A minibinder against a bacterial acylphosphatase

The binder in this study covers a patch of bacterial acylphosphatase made largely of loops, together with the helix beside them. The surface mixes positively charged arginines, exposed backbone and nonpolar side chains. The binder is a 67-residue protein with three helices.

Target sequence: MRTYQADVDGRVQGVCFRAWTREVARMLGVRGYVRNRADGRVRVVAQGDEQALERLARELRRGAPLARVSEVREEYIESEEVFKNFEVRY

Starting binder sequence: SDYEEFKFFAEKAILEHGKKQGFSDEEVKEFYKYLIPHIKRFAKKFSKASKKDKQKVKEEFKQHLND

Computed backbone of the complex, before any changes:
């Protein structure tokens, strides 16, 4: 399945970014997960229709209200995993 | 009330979190404003929870701040 993957850099941890991302993804009908990386980045993995994923990508660059997004490094991958909801992972 | 007890807890937790993150006073106010609907949702959950589960609701809110 075509899967969107992004690593988001900036002030993105401890500002409710993962919770905000889940809300945005669920509103868009996008499935997957968001998690904090040990290096301070946030990893987003998402499946959905092309327009929903494009909108998610735009929202990630804007960021949650207190987030300060400096970079989004993204790609599309093929994955055997199929997500049924959108969750925050720890 | 349980609702007001949670609100007080949440306000203190937000201030403590802001201090740890190095937020300015203005950033703490902005963060709080964003969190108001979330505080209300957690406060309702807290009010309905058993004594044991009330502590879990508090920890869930703190985790939400750390997201």

All structures and all gains or losses in binding are computed predictions, none of them checked by experiment.

In the starting complex, H17 in the binder's first helix and F23 in the following loop meet target G14 and V15. The second helix lies against target R11, C16, P65 and L66, while the binder's C-terminal end reaches target G14, C16, R18, A19 and Y90. Each mutant is made from the baseline, the best design so far, and compared with it. All mutations are in the binder, and target residues are marked as such.

The first mutant changes L to N at position 35, in the second helix, where the leucine grazes target C16. It is predicted to bind better and becomes the baseline. The asparagine is just as peripheral, but H64 now rests on target C16 and N66 gains a backbone hydrogen bond to target R18. The benefit may therefore be indirect, arising from how the third helix settles.

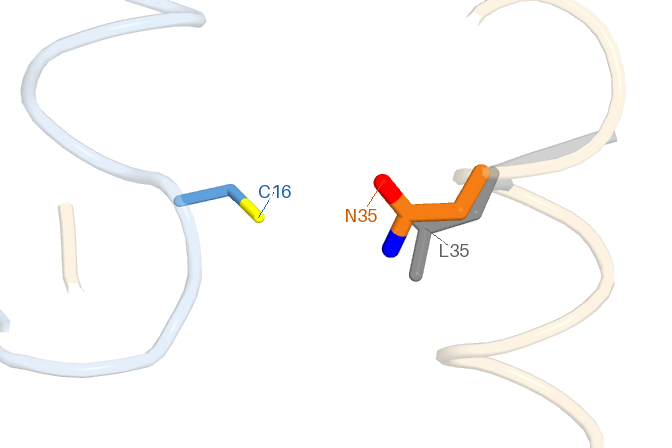
L to N at position 35 beside target C16, with the old side chain in gray, the new one in orange and target residues in blue. Dashes in these pictures mark polar contacts in a single prediction; the text follows the consensus of the predictions, so the two can differ.

The next mutant combines Q to L at position 21 with Q to N at position 63. Q21, in the first helix, brushes target Q13 and G14, and Q63, in the third, lies against target Y90. The pair underperforms badly in silico and is discarded. No reliable bound arrangement emerges. The shorter amide at position 63 might fall short of the tyrosine, but the two mutations cannot be separated.

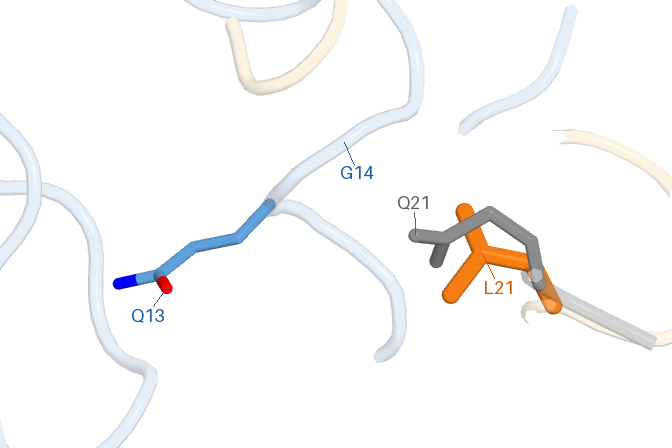
Q to L at position 21, with target Q13 and G14.

Y to H at position 34 alters a second-helix residue that sits against target C16 and P65. This mutant is expected to be a much weaker binder, so the tyrosine stays. The complex cannot be modelled with confidence. A plausible reason is that the smaller, more polar imidazole covers these nonpolar side chains poorly.

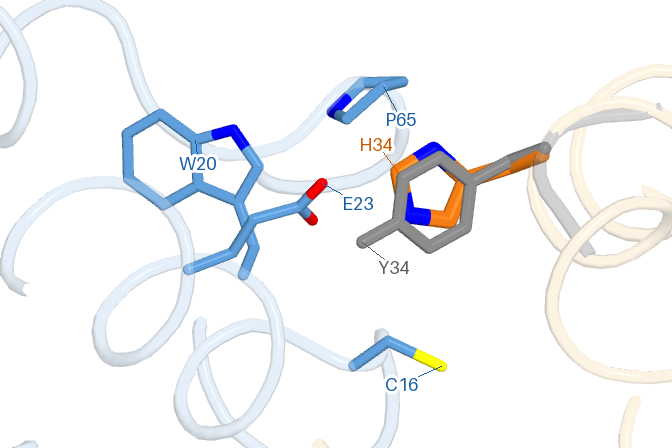
Y to H at position 34, laid onto the earlier design's pose, with target C16, W20, E23 and P65.

Q to H at position 63 changes only the side chain that meets target Y90. Predicted binding is far worse, and the baseline stands. There is no trustworthy structure to inspect, but here the loss belongs to position 63 alone. A rigid ring may be unable to fit where the flexible glutamine does.

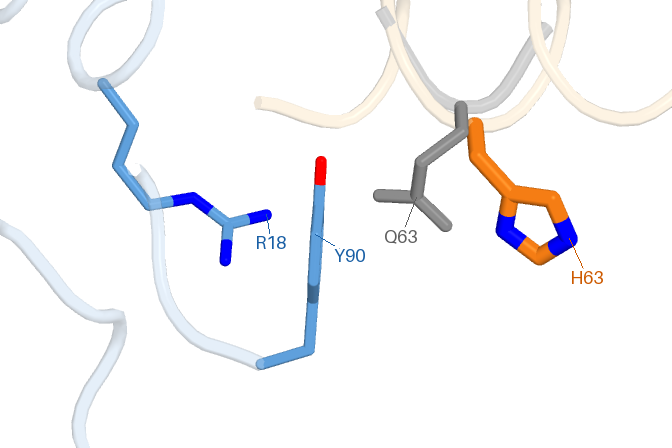
Q to H at position 63, with target R18 and Y90.

In the second helix, E to Q at position 27 replaces a residue that forms a salt bridge with target R11 and leans on target L66. The mutant underperforms in silico and is set aside. Glutamine keeps the leucine contact but loses the salt bridge. Elsewhere, Y34 gains contact with target W20, and N66 loses its backbone hydrogen bond to target R18. Because glutamate and glutamine are nearly the same size, the missing charge is the likely cause.

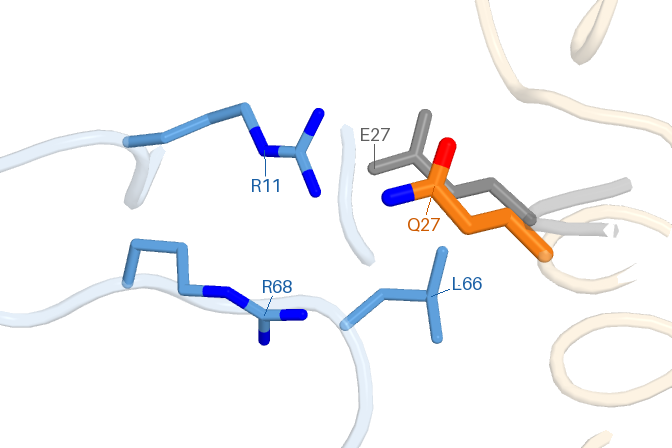
E to Q at position 27, with target R11, L66 and R68.

Another mutant carries E to I at position 30 and K to I at position 62. In the baseline, E30 in the second helix only skims target L66, and K62 in the third has no lasting contact with the target. This design outperforms the baseline in silico, and both mutations are carried forward. I30 nestles against target P65 and L66, while I62 stays out of the interface. Y34 also reaches target W20, and D67 adds a backbone hydrogen bond to target R18 and a hydrogen bond to target Y90. A branched hydrocarbon should suit proline and leucine better than a carboxylate does, although a contribution from position 62 cannot be excluded.

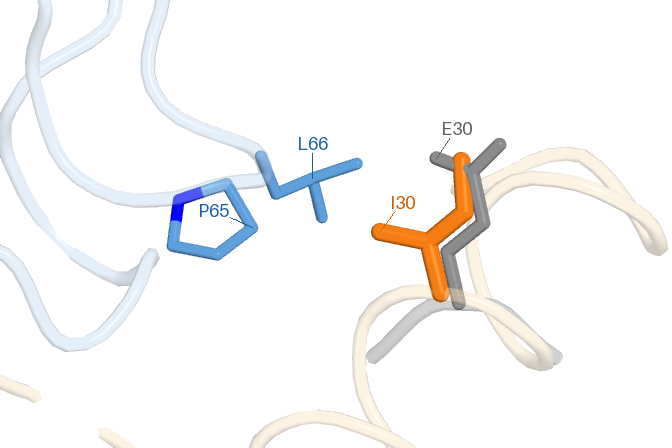
E to I at position 30, with target P65 and L66.

H to Y at position 38 comes together with A to G at position 43, both in the second helix. H38 lightly touches target E23, and A43 has no persistent partner on the target. Predicted binding is essentially unchanged, and neither mutation is kept. Y38 hydrogen bonds to target E23, R41 forms a salt bridge with the same glutamate, and G43 remains uninvolved. The new polar contacts may do little more than replace water, or glycine may offset them by loosening the helix.

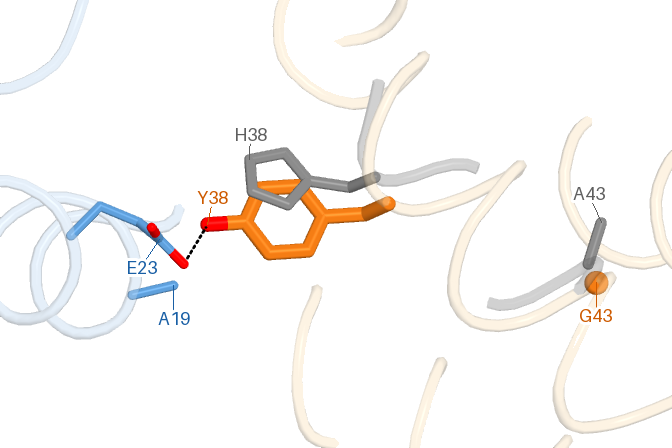
H to Y at position 38 and A to G at position 43, with target A19 and E23.

The next pair is H to Y at position 17 and F to M at position 31. H17 lies on target G14 and hydrogen bonds to its backbone, while F31, in the second helix, covers target V15, C16 and L66. The mutant is predicted to bind worse and is dropped. Y17 retains only the hydrogen bond, and M31 scarcely reaches target C16 and L66. F23 parts from target V15, and H64 and D67 from target C16. There are gains too: Y34 bonds to the backbone of target W20, and D67 makes a backbone-to-backbone bond with target R18 and rests on target Y90. Looser packing around the target loop may outweigh these, though neither mutation can be blamed alone.

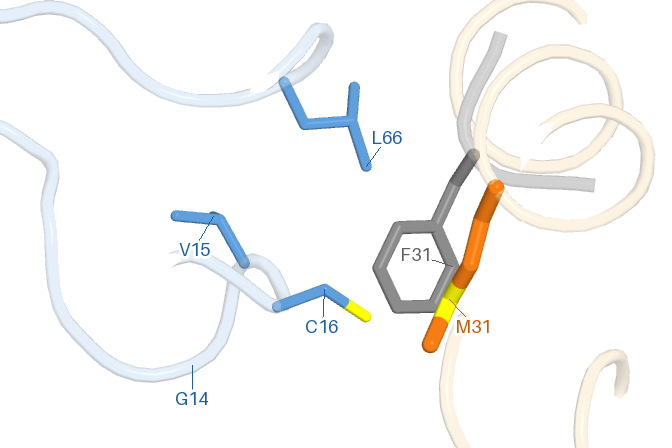
F to M at position 31, with target G14, V15, C16 and L66.

E to Q at position 27 is now paired with D to E at position 67. E27 engages target R11 and L66. D67, the binder's terminal residue, fits against target C16, R18 and A19, with a salt bridge and a backbone hydrogen bond to that arginine and a hydrogen bond to target Y90. A far weaker binder is expected, and the baseline is retained. No dependable complex is obtained. Since Q27 alone did less harm in an earlier baseline, the longer acid at position 67 probably adds to the damage by straining a closely fitted network.

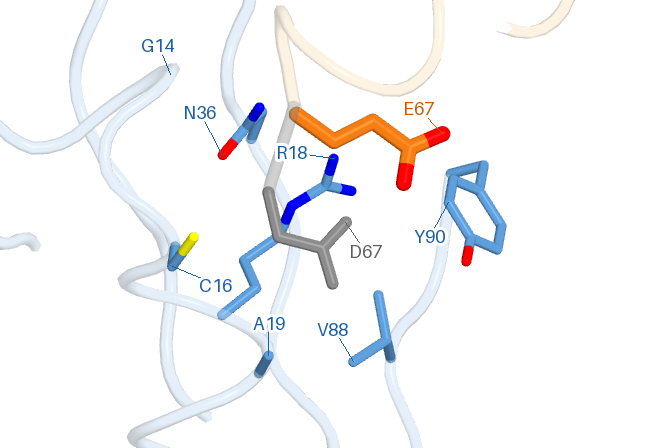
D to E at position 67, with target C16, R18, A19, Y90 and their neighbours.

Q to H at position 21 accompanies N to E at position 66. Q21 has glancing contact with target Q13 and G14, and N66, at the end of the third helix, makes backbone hydrogen bonds with target G14 and R18. The mutant performs on a par with the baseline in silico and is not adopted. H21 just reaches target R11 and G14. E66 keeps the bond to target R18 but not the one to target G14, and close contact is lost between H17 and target G14 and between D67 and target C16. The tolerance may reflect the marginal place of position 21 and the role of backbone at position 66.

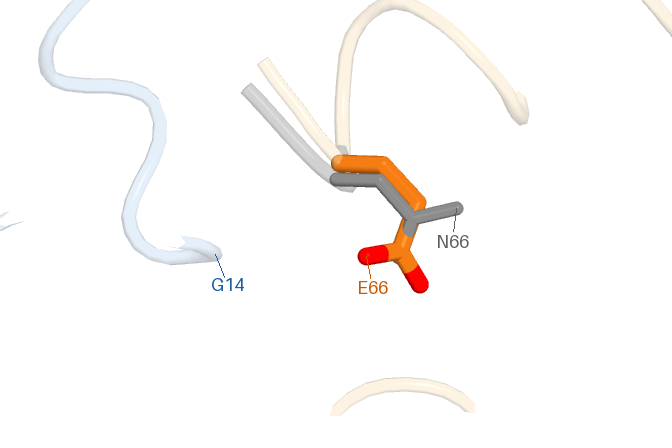
N to E at position 66, with target G14.

Two third-helix mutations follow, Q to E at position 63 and L to E at position 65. Q63 adjoins target Y90, and L65 skirts target G14, V15 and C16. The design is predicted to bind far worse and is rejected. Its placement on the target is uncertain. Burying new charges, or crowding them near the acidic terminus, could be costly, and the leucine may also help hold the helices together.

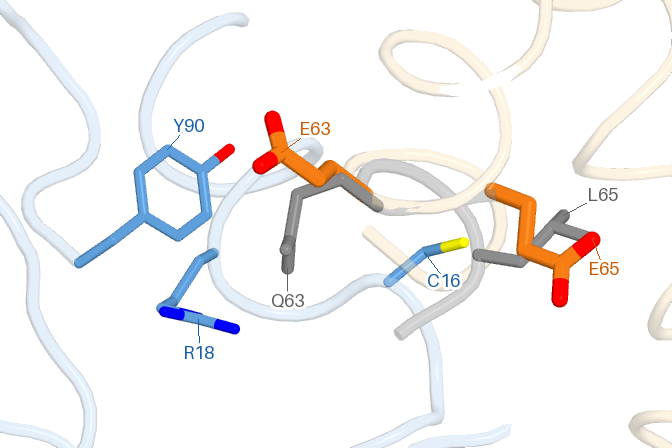
Q to E at position 63 and L to E at position 65, laid onto the earlier design's pose, with target C16, R18 and Y90.

Y to P at position 34 is combined with N to L at position 66. Y34 by now spans target C16, W20 and P65, while N66 bonds through backbone to target G14 and R18. In silico the mutant underperforms severely, and it is not kept. It yields no convincing complex. Proline removes the aromatic surface and tends to break a helix, which would be explanation enough, but the leucine may contribute.

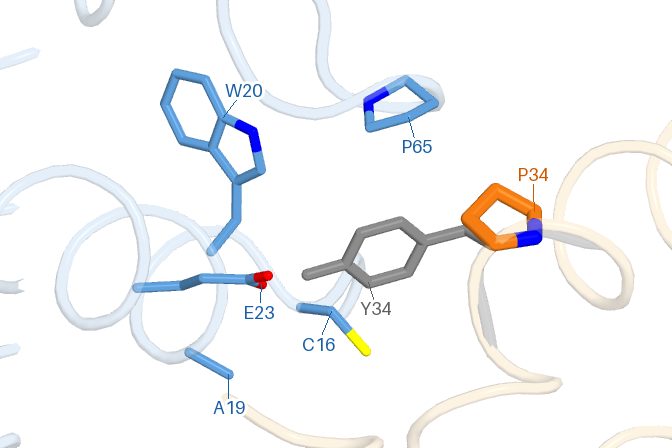
Y to P at position 34, laid onto the earlier design's pose, with target C16, A19, W20, E23 and P65.

Adjacent residues change in the mutant with Y to L at position 34 and N to M at position 35. The tyrosine contacts target C16, W20 and P65, and the asparagine lies at the fringe of target C16. Much weaker binding is predicted, leaving the baseline in place. No binding mode is well defined. Leucine may lack the breadth of the ring, and methionine may undo the earlier gain at position 35.

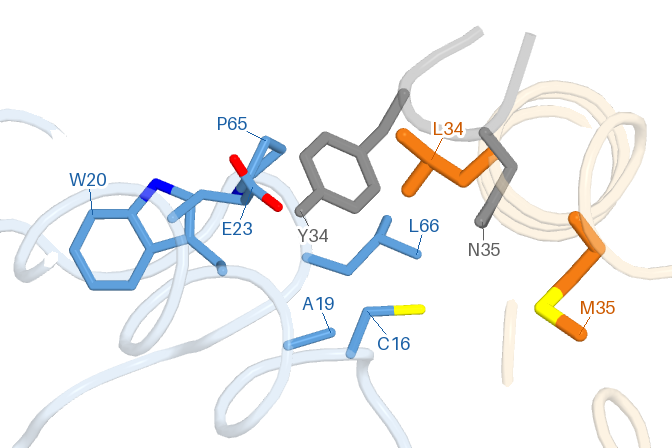
Y to L at position 34 and N to M at position 35, with target C16, W20, P65 and their neighbours.

E to D at position 27 shortens the acid that meets target R11 and L66. The mutant is predicted to bind about as well as the baseline, which keeps its glutamate. Aspartate preserves both the salt bridge and the leucine contact. Set beside the glutamine result, this suggests that charge matters more here than length.

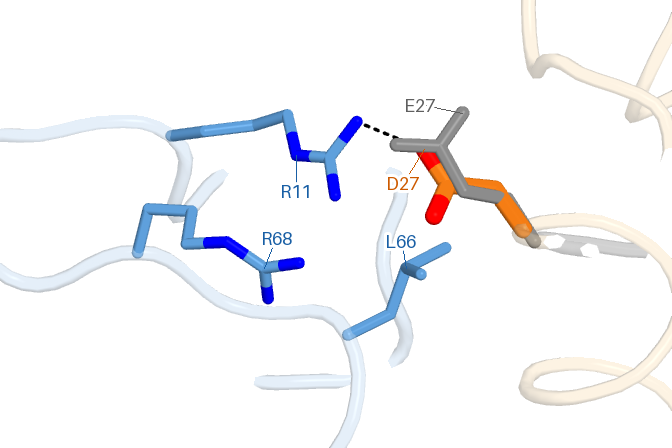
E to D at position 27, with target R11, L66 and R68.

F to M at position 31 returns alongside Q to G at position 63. F31 lies over target V15, C16 and L66, and Q63 against target Y90. The combination underperforms by a wide margin in silico and is abandoned. M31 holds only target L66, and G63 has no stable contact. H64 leaves target C16, and D67 trades its hydrogen bonds to target R18 and Y90 for a backbone-to-backbone bond with target G14. Glycine may unsettle the end of the third helix, although methionine has also appeared in an earlier unfavorable pair.

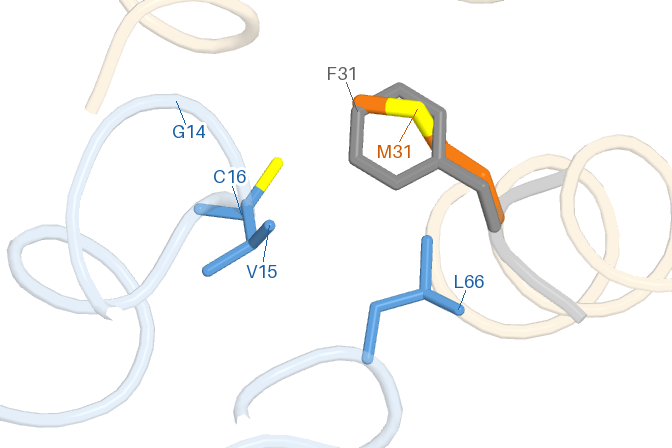
F to M at position 31, with target G14, V15, C16 and L66.

Another mutant joins E to W at position 27 with Y to F at position 34. E27 pairs with target R11 and touches target L66, and Y34 rests on target C16, W20 and P65. It is expected to be a far weaker binder and goes no further. Its contacts cannot be assigned reliably. Tryptophan removes the charge and adds bulk, so the result does not reveal whether the tyrosine hydroxyl matters.

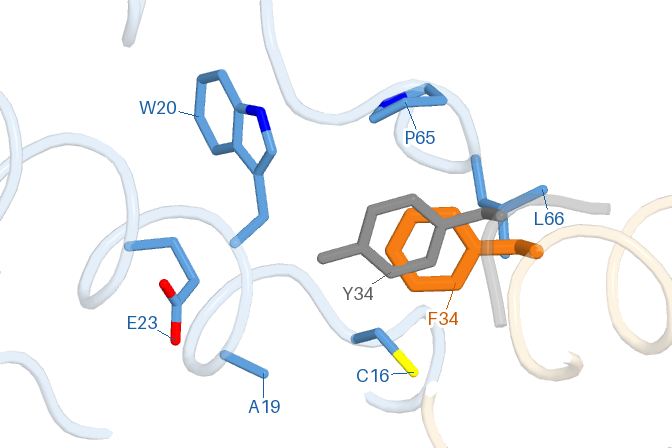
Y to F at position 34, with target C16, W20, P65 and their neighbours.

E to W at position 27 is also tried with N to Y at position 66, replacing the partner of target R11 and L66 and the residue bonded to target G14 and R18. Predicted binding is much worse, and the baseline is unchanged. Again no credible complex results. Tryptophan is common to both mutants, which casts suspicion on it without clearing the other mutations.

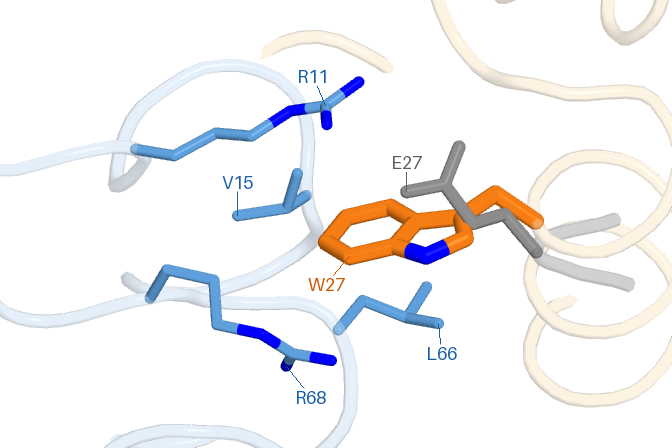
E to W at position 27, with target R11, V15, L66 and R68.

N to Q at position 35 adds one methylene to a side chain in faint contact with target C16. The mutant underperforms sharply in silico, so asparagine is retained. The binder has no well-supported placement, and so slight a contact does not explain so large a loss. Position 35 may influence the binder's own packing.

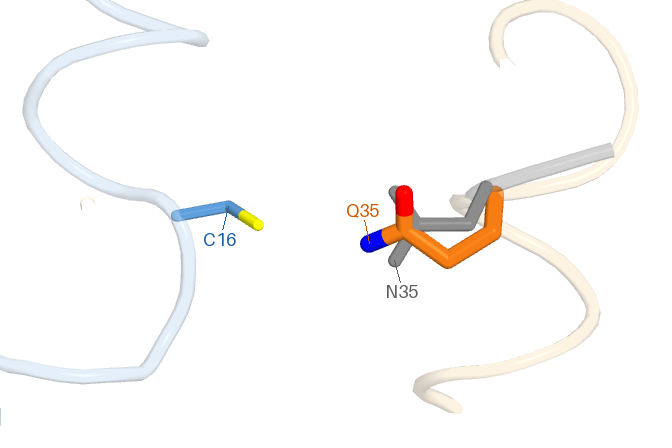
N to Q at position 35, with target C16.

E to D at position 27 is next combined with F to S at position 31. E27 contacts target R11 and L66, and F31, one helical turn away, covers target V15, C16 and L66. This mutant is predicted to bind better and becomes the baseline. D27 now forms salt bridges with both target R11 and R68 while staying against target L66. S31 contacts only that leucine, H17 no longer lies closely on target G14, and H64 leaves target C16. Aspartate alone made no clear difference, so the gain appears to need the serine, at least in this pairing. Removing the ring may let the helix shift enough for D27 to reach the second arginine, something the bulkier methionine might not allow.

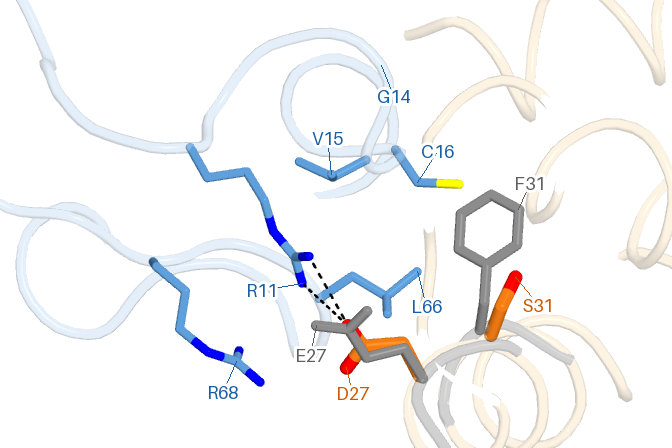
E to D at position 27 and F to S at position 31, with target R11, G14, V15, C16, L66 and R68.

This design is the best overall. It is predicted to bind far better than the starting design, and its interface is modelled with confidence. It carries E to D at position 27, E to I at position 30, F to S at position 31, L to N at position 35 and K to I at position 62.

Final binder sequence: SDYEEFKFFAEKAILEHGKKQGFSDEDVKISYKYNIPHIKRFAKKFSKASKKDKQKVKEEFIQHLND

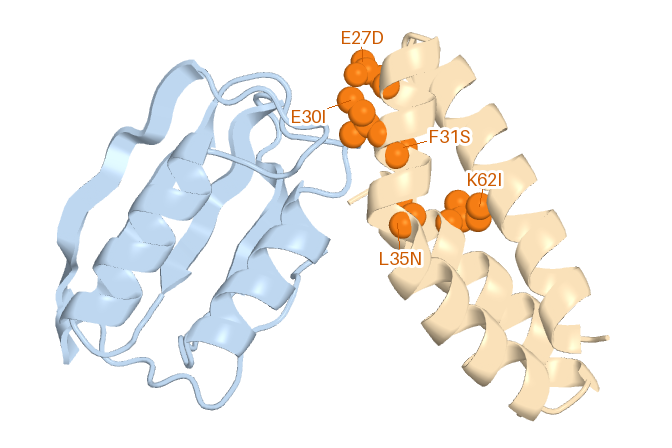
The whole final complex, with the target in pale blue, the binder in pale orange and the side chains that differ from the start as orange spheres.

For this target, the predictions favor acidic residues facing the arginines, with fitted nonpolar contacts between them. In the second helix, that means an acid at position 27 for target R11, preferably aspartate together with a small serine at position 31, a pairing that also engages target R68. Isoleucine at position 30 suits target P65 and L66, tyrosine at position 34 covers target C16, W20 and P65, and asparagine is preferred at position 35 despite its slight contact. At the C-terminal end, the favored residues are glutamine at position 63 against target Y90 and aspartate at position 67 against target C16, R18, A19 and Y90. H17 bonding to the backbone of target G14, F23 on target V15 and L66, and the backbone bond from N66 to target R18 complete the interface.

The predictions disfavor removing the charge at position 27, lengthening N35, and every tested replacement of Y34 or Q63, although most of those came with a second mutation. Lengthening D67 and charging L65 are suspect on paired evidence only. Added contacts are not enough in themselves: the mutant with new bonds to target E23 brings no predicted gain, whereas the best design gives up some packing as it gains a salt bridge.